Scientist: The target is an ABM domain-containing protein from Actinomycetes. Its sequence, possibly just one domain, is MAVVRTTRFQVDPEVVDEFLRRRAVMIDTLRQAFPGLVQARLARVDERTWVDTWLWESAEHVQAALGGAATIPAVPAAFELVSDAEAEQAEVVDAR

Our starting antibody Fv has a heavy chain (HC) and a light chain (LC), each numbered sequentially: VH: EVQLVESGGGLVQPGGSLRLSCAASGFTLRNYYTHWVRQAPGKGLEWVGAIYPGIDFINYADSVKGRFTISADTSKNTAYLQMNSLRAEDTAVYYCARDKTGYFKSYFAYWGQGTLVTVSS VL: DIQMTQSPSSLSASVGDRVTITCRASQVIDDKVAWYQQKPGKAPKLLIYAADKLQSGVPSRFSGSGSGTDFTLTISSLQPEDFATYYCQQDYNLAPTFGQGTKVEIK

Co-folded model of the target and the binder:
Amino acid sequence: MAVVRTTRFQVDPEVVDEFLRRRAVMIDTLRQAFPGLVQARLARVDERTWVDTWLWESAEHVQAALGGAATIPAVPAAFELVSDAEAEQAEVVDAR
Amino acid sequence: EVQLVESGGGLVQPGGSLRLSCAASGFTLRNYYTHWVRQAPGKGLEWVGAIYPGIDFINYADSVKGRFTISADTSKNTAYLQMNSLRAEDTAVYYCARDKTGYFKSYFAYWGQGTLVTVSS
Amino acid sequence: DIQMTQSPSSLSASVGDRVTITCRASQVIDDKVAWYQQKPGKAPKLLIYAADKLQSGVPSRFSGSGSGTDFTLTISSLQPEDFATYYCQQDYNLAPTFGQGTKVEIK
């Protein structure tokens, strides 16, 4: 069953361009290392607040990526620019 | 004023279990990568693990994987270190620590005063 | 997995001496290094972060340098309160590791 993992966080406006660059590298690296990431969509709520929505093929794919993410340097590199992060995960029950 | 206070240390037999607490104040623990670091008597510092509760991210040093579990109760602003299958080499002062800025970094500007765990017959 | 190797393990010095402690990482870690001071019975105190940035409230006689794999902590003129143990620490990944420490003693 497909799942959506949504993370809400803050990024200092001064470093947004660098954050976007690091996030792109992180996603590319994670896709090469772990299967199942279907889509990653980043949305801006205001000057500092962002919502990042990652669609995965299954909860098992999420767990595998979470378990291995710390060993990939691109992951802490992106996390350096993020604060006040909150995540939630939900099962996909309808998509159009 | 950021503060971290460890508690729950004591004397325990080899093979036993002990649960440590890290009570945080001055910041919302849910949104920080909070670390456990230990120091055996007369020895250096050793990172044990860390938790970012808001995104369910937990990481462990290889030396404690499978024996120690890190958790948090965000309603109490407290992190926990559950230590099982304790060995003599786990004898140490256990600190909790936090990064200076609140990002996913490990520049530990804030430390508790530590709690002593002694594993001895 | 990233090993941090400090040198020397201990040293003896006099007040006023210039003291240099080195730290080598087992892989390239850019500038992701912190230095700590620890006195007996106390928690460590952050001195330097990001290889060369001085933490607030730390005396300017402390400085850090290096990038890549080789890093140095320097105390330009040793003071009586600087006799302590010093640790380097990598911040390159989400699993930081420490050097084994360098004890600075009175000669």

Where is the site?

Colleague: It spans a largely nonpolar helical stretch from target Leu66 to Glu80, a loop carrying Asp84 and Ala85, and strand residues including Arg5, Glu86 and Ala87. Every structure and outcome here comes from computation, with no affinity measured. Each mutant builds on the running best and replaces it only if predicted to be better.

Scientist: Would HC arginine 30 to histidine bind better or worse than the starting design?

Colleague: Far worse, by prediction. In CDR-H1, Arg30 lies against target Glu86 and forms a salt bridge with it. Histidine is shorter and mostly uncharged, which may explain why no reliable pose emerges.

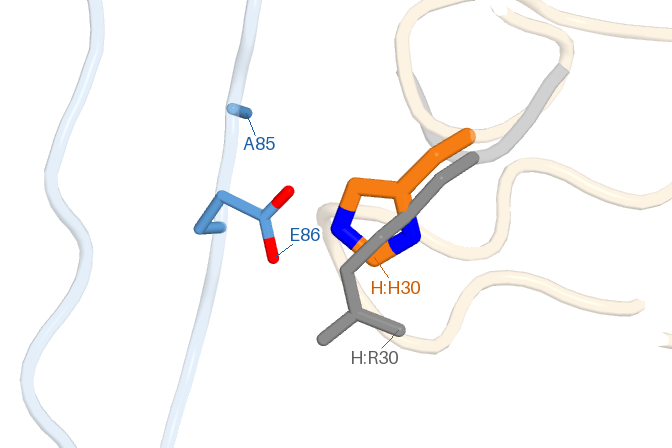
HC arginine 30 to histidine, overlaid on the earlier pose near target Ala85 and Glu86, with the old side chain gray, the new orange and target residues blue. Dashes in these pictures mark polar contacts in a single prediction; only those that persist from model to model count as bonds in the text.

Scientist: Is LC lysine 32 to glycine likely to strengthen binding?

Colleague: No, it probably weakens it. This CDR-L1 lysine pairs with the negative charge of target Glu80. Glycine has no side chain to do that, and the complex's arrangement becomes uncertain.

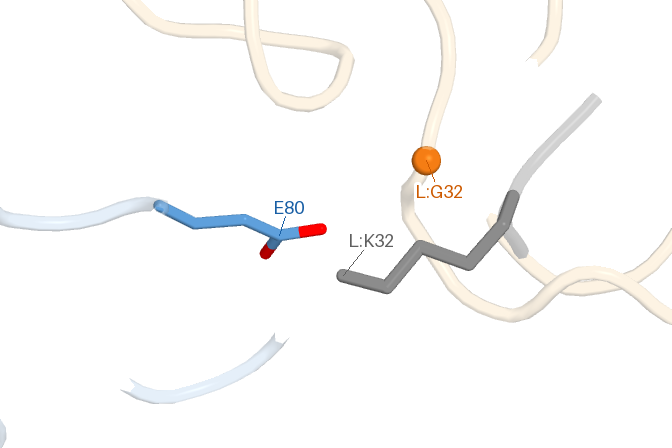
LC lysine 32 to glycine beside target Glu80.

Scientist: Judge HC leucine 29 to valine: does predicted binding drop?

Colleague: No, it climbs, and we keep Val29. Neither residue steadily touches the target, so the effect seems indirect, perhaps through the shape of CDR-H1. Elsewhere, HC Phe57 gains contact with target Leu66, LC Asn93 meets Thr71, and LC Leu94 makes a backbone hydrogen bond with Ala70.

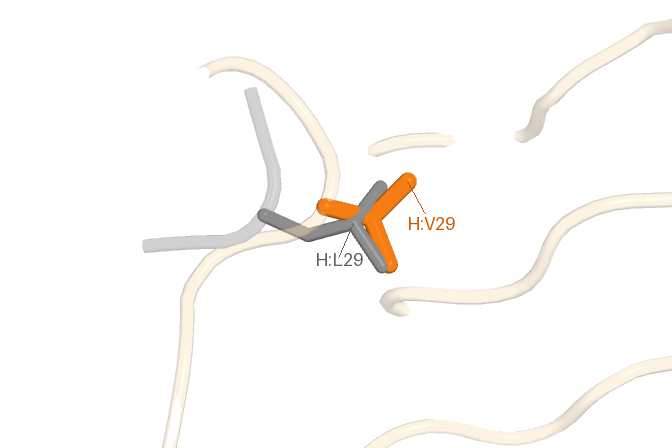
HC leucine 29 to valine, with no target residue close enough to draw.

Scientist: Would LC asparagine 93 to isoleucine be better or worse than the running best?

Colleague: Better in the prediction, so Ile93 stays. In CDR-L3, asparagine rests against target Thr71, while isoleucine also reaches Pro73. A hydrocarbon side chain plausibly suits the threonine methyl and proline ring better than an amide does.

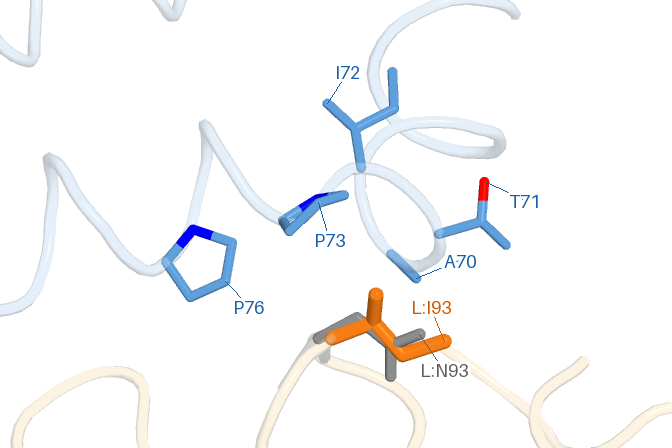
LC asparagine 93 to isoleucine near target Thr71 and Pro73.

Scientist: Is HC lysine 105 to isoleucine likely to help?

Colleague: No, it probably weakens binding greatly. From CDR-H3, Lys105 lies along target Glu80 and makes a salt bridge. Isoleucine offers neither that reach nor the charge, and the mutant has no dependable placement.

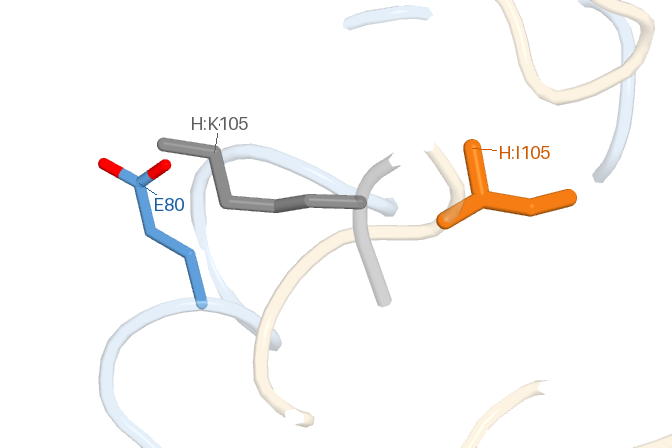
HC lysine 105 to isoleucine, overlaid on the earlier pose at target Glu80.

Scientist: Judge HC tyrosine 52 to arginine with LC isoleucine 93 to methionine: does binding drop?

Colleague: Yes, predicted binding drops sharply, leaving no trustworthy pose. Tyr52 in CDR-H2 covers target Ala85 and hydrogen-bonds to its backbone, while Ile93 sits on Thr71 and Pro73. Both replacements are more flexible and may fit less snugly, but their effects can't be separated.

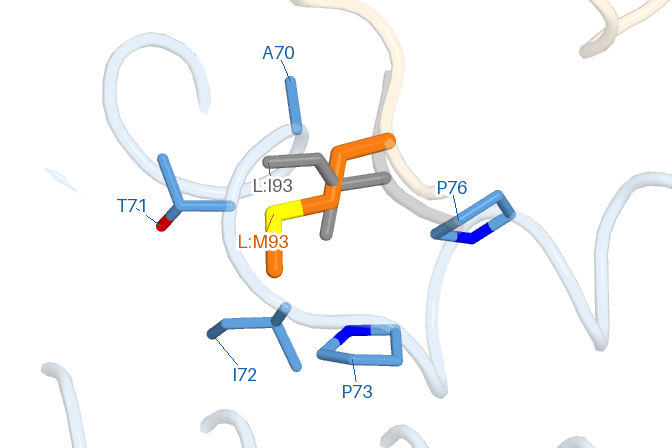
LC isoleucine 93 to methionine near target Thr71 and Pro73.

Scientist: Better or worse with HC tyrosine 103 to asparagine, LC lysine 32 to aspartate and LC isoleucine 93 to arginine?

Colleague: Far worse, as modelled. In CDR-H3, Asn103 trades tyrosine's packing on target Glu80 and Ser83 for a hydrogen bond to the Glu80 backbone. Lys32 only grazes Glu80 here, and Asp32 has no stable contact. Arg93 keeps Pro73 but loses Thr71, and LC Leu94 loses its backbone bond. An acid near Glu80 and a charge on the nonpolar patch could both contribute.

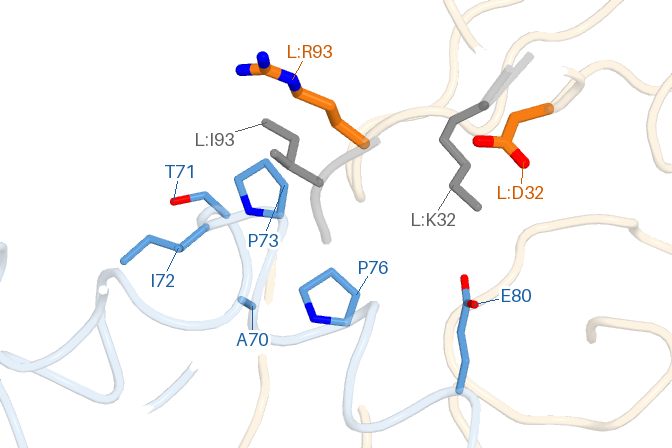
LC isoleucine 93 to arginine and lysine 32 to aspartate, with target Thr71, Pro73 and Glu80.

Scientist: Are HC tyrosine 103 to serine and HC phenylalanine 104 to leucine together likely to strengthen binding?

Colleague: Yes, likely, and both carry forward. Ser103 gives up tyrosine's packing and just brushes target Phe79 and Glu80. Leu104 keeps phenylalanine's contact with Phe79 and adds Pro76. Smaller side chains may let CDR-H3 settle against the helix, even though HC Lys105 loses its salt bridge.

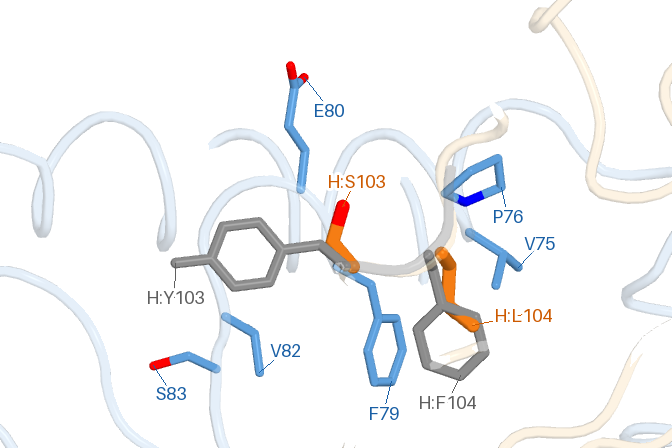
HC tyrosine 103 to serine and phenylalanine 104 to leucine, near target Pro76, Phe79 and Glu80.

Scientist: Judge HC leucine 104 to tyrosine with HC lysine 105 to threonine: does binding fall?

Colleague: Yes, steeply in the prediction. Yet Tyr104 adds target Val75 to Pro76 and Phe79, Thr105 still touches Glu80, and LC Lys32 regains its salt bridge. The contacts don't explain this loss.

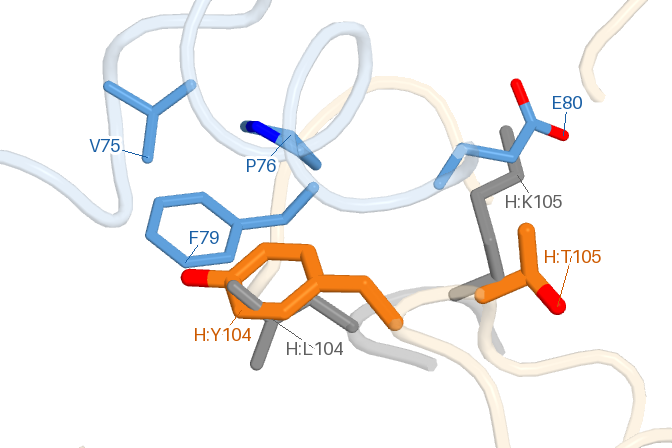
HC leucine 104 to tyrosine and lysine 105 to threonine, with target Val75, Pro76, Phe79 and Glu80.

Scientist: Would HC tyrosine 52 to glycine with HC serine 103 to glutamate bind better or worse?

Colleague: Far worse is the prediction, with no convincing pose. Glycine removes the ring and hydroxyl that engage target Ala85. Glutamate brings a negative charge where serine skims Glu80. Either could be responsible.

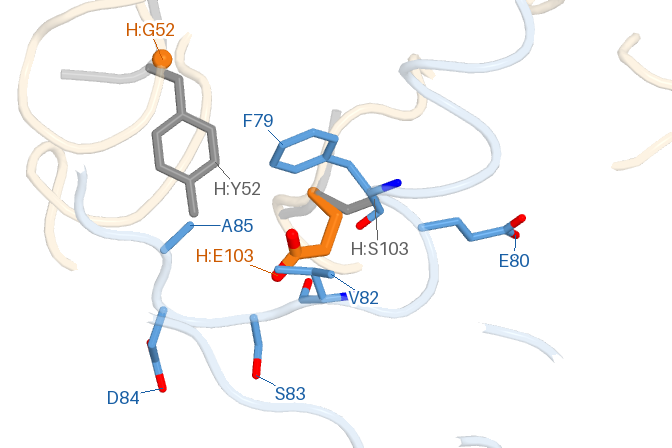
HC tyrosine 52 to glycine and serine 103 to glutamate, overlaid on the earlier pose near target Glu80 and Ala85.

Scientist: Is combining HC arginine 30 to lysine, HC serine 103 to methionine and LC tyrosine 92 to asparagine likely to help?

Colleague: No, it probably weakens binding substantially. Lys30 preserves the salt bridge to target Glu86, and Met103 reaches Leu81 and Ser83, but Asn92 in CDR-L3 loses tyrosine's contact with Pro73. The pose shifts, separating HC Phe57 from Leu66 and HC Leu104 from Pro76, and bringing LC Asp91 near the like-charged Glu80. No single mutation can be blamed.

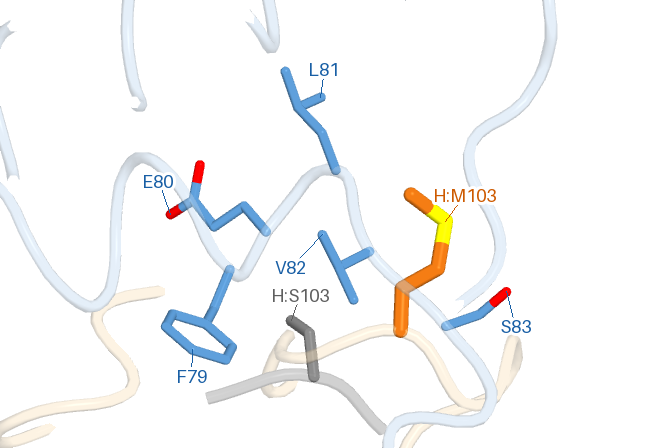
HC serine 103 to methionine near target Leu81 and Ser83.

Scientist: Judge LC alanine 95 to leucine: does binding drop?

Colleague: No, predicted binding climbs, and Leu95 joins the running best. Alanine hardly reaches target Ala70 from CDR-L3, whereas leucine packs against it. The added nonpolar contact seems to outweigh HC Phe57 leaving target Ala69.

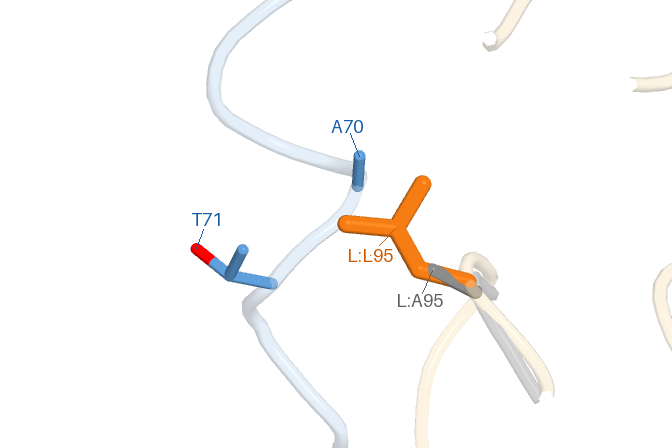
LC alanine 95 to leucine beside target Ala70 and Thr71.

Scientist: Better or worse with asparagine 31 to threonine, isoleucine 55 to leucine and serine 103 to glycine, all in the HC?

Colleague: Predicted better, so all three stay. Thr31 in CDR-H1 packs against target Asp84 and Glu86, without asparagine's hydrogen bonds to Ala85 and Glu86. Leu55 in CDR-H2 keeps the backbone bond to Arg5 and contacts with Phe79, Ala85 and Glu86, but loses Ala87. Gly103 drops a hydrogen bond that serine by now makes to the Val82 backbone, and only brushes Phe79. These contacts don't account for the gain, though they suggest the lost bonds are dispensable.

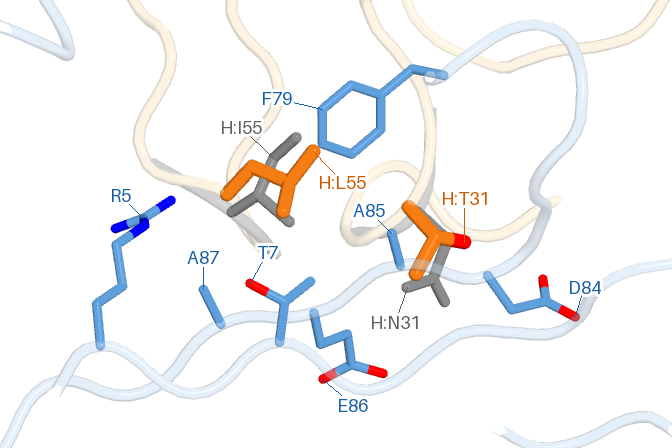
HC isoleucine 55 to leucine and asparagine 31 to threonine, with target Arg5, Phe79, Asp84, Ala85 and Glu86.

Scientist: Is HC phenylalanine 57 to leucine likely to strengthen binding?

Colleague: No, it is probably neutral, and Phe57 remains. Both side chains reach target Leu66 from CDR-H2, so this spot seems content with a nonpolar partner, aromatic or not.

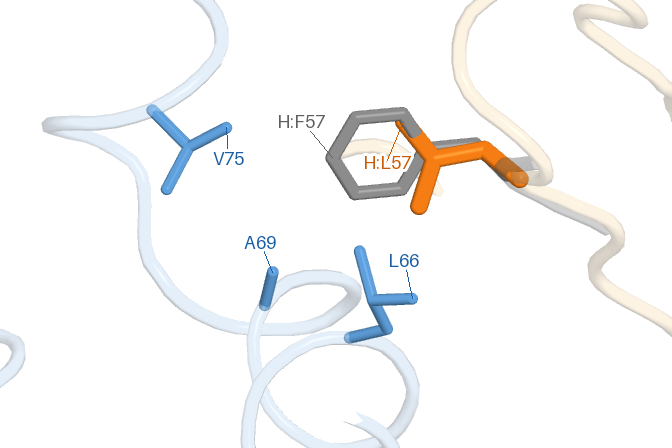
HC phenylalanine 57 to leucine near target Leu66, Ala69 and Val75.

Scientist: Judge HC glycine 54 to aspartate: does binding drop?

Colleague: Yes, it is predicted to drop. The backbone hydrogen bond from this CDR-H2 position to target Ala87 survives, but aspartate presses its negative charge against Glu86. HC Arg30 and Thr31 both lose contact with that glutamate, suggesting repulsion and crowding.

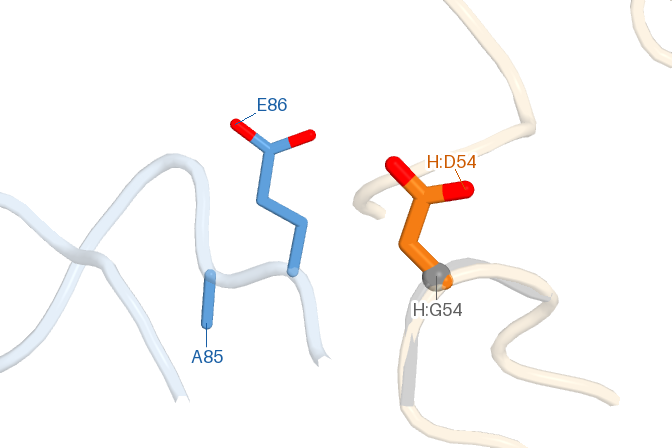
HC glycine 54 to aspartate beside target Ala85 and Glu86.

Scientist: Would returning LC leucine 95 to alanine be better or worse?

Colleague: Worse, as computed. The contact with target Ala70 fades, and neighboring LC Leu94 loses Pro76. This supports the idea that leucine's bulk helps seat CDR-L3.

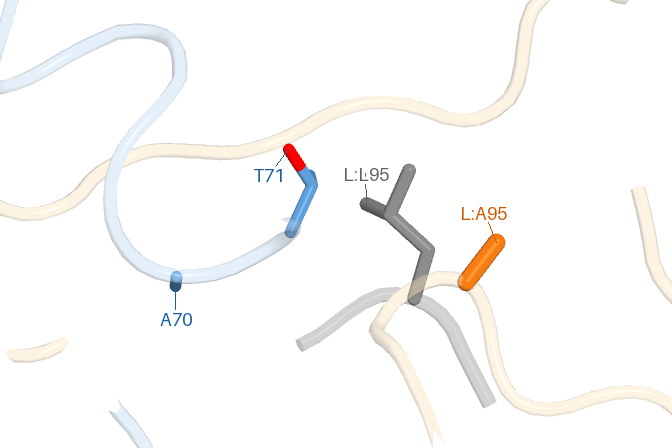
LC leucine 95 to alanine beside target Ala70 and Thr71.

Scientist: On this running best, is HC lysine 105 to isoleucine likely to help?

Colleague: No, a large loss is predicted again. Lysine now touches target Glu80 without a salt bridge, while isoleucine makes no lasting contact. HC Leu55 loses Glu86, LC Ile93 loses Thr71, and LC Leu94 loses its backbone bond. Lysine's length or charge may help position the whole interface.

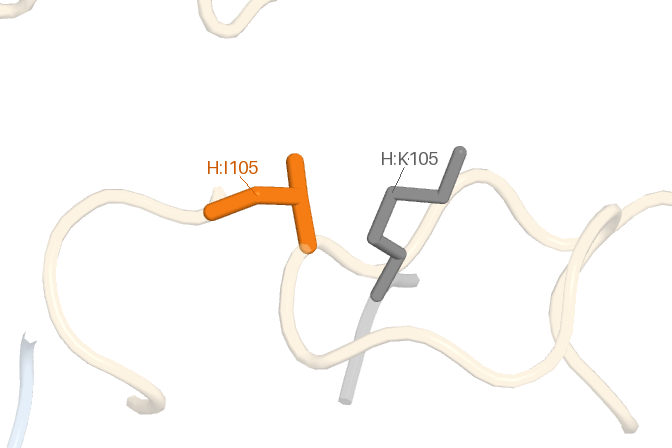
HC lysine 105 to isoleucine, with the old binder overlaid on the new pose and no target residue close enough to draw.

Scientist: Judge HC arginine 30 to isoleucine with LC lysine 32 to leucine: does binding drop?

Colleague: Yes, heavily by prediction, and the pose becomes uncertain. Arg30 rests on target Glu86, and Lys32 lightly touches Glu80. Removing both positive charges plausibly suits this acidic surface poorly, though their shares are unknown.

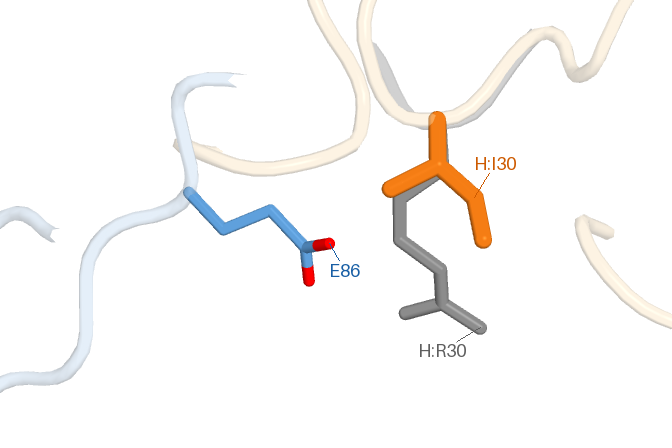
HC arginine 30 to isoleucine, overlaid on the earlier pose at target Glu86.

Scientist: Which design comes out best overall?

Colleague: The one carrying HC Val29, Thr31, Leu55, Gly103 and Leu104, with LC Ile93 and Leu95. It is predicted to bind far better than the start, with a confidently modelled interface: VH: EVQLVESGGGLVQPGGSLRLSCAASGFTVRTYYTHWVRQAPGKGLEWVGAIYPGLDFINYADSVKGRFTISADTSKNTAYLQMNSLRAEDTAVYYCARDKTGGLKSYFAYWGQGTLVTVSS VL: DIQMTQSPSSLSASVGDRVTITCRASQVIDDKVAWYQQKPGKAPKLLIYAADKLQSGVPSRFSGSGSGTDFTLTISSLQPEDFATYYCQQDYILLPTFGQGTKVEIK

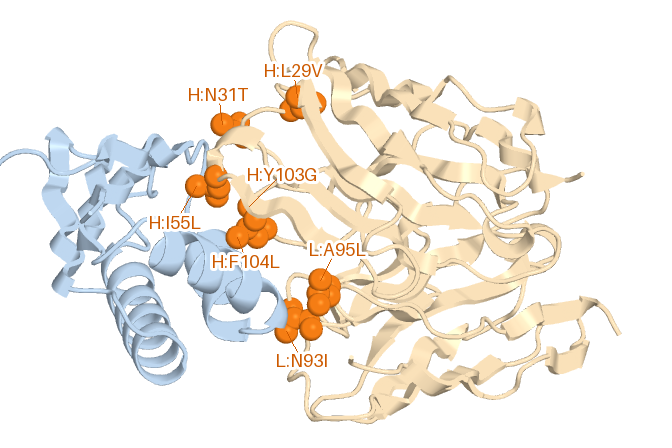
The whole final complex, with the target pale blue, the binder pale orange and side chains that differ from the start as orange spheres.

Scientist: So what does this target want from a binder?

Colleague: The predictions favor nonpolar coverage of the helical stretch: LC Tyr92 and Ile93 on target Pro73, LC Leu94 and Leu95 on Ala70, HC Leu104 on Pro76 and Phe79, and phenylalanine or leucine at HC 57 on Leu66. They favor long, positive side chains near the acids, with HC Arg30 at target Glu86, and HC Lys105 and LC Lys32 toward Glu80.

The best model also has hydrogen bonds to the target backbone, from HC Tyr52 to Ala85, HC Gly54 to Ala87, HC Leu55 to Arg5 and LC Leu94 to Ala70. Valine is favored at HC 29. A small residue at HC 103 and threonine at HC 31 look suitable, although both appear only in combined mutations. The predictions argue against removing those positive charges, placing an acid beside Glu86 or shrinking LC Leu95, and, less certainly, against replacing HC Tyr52.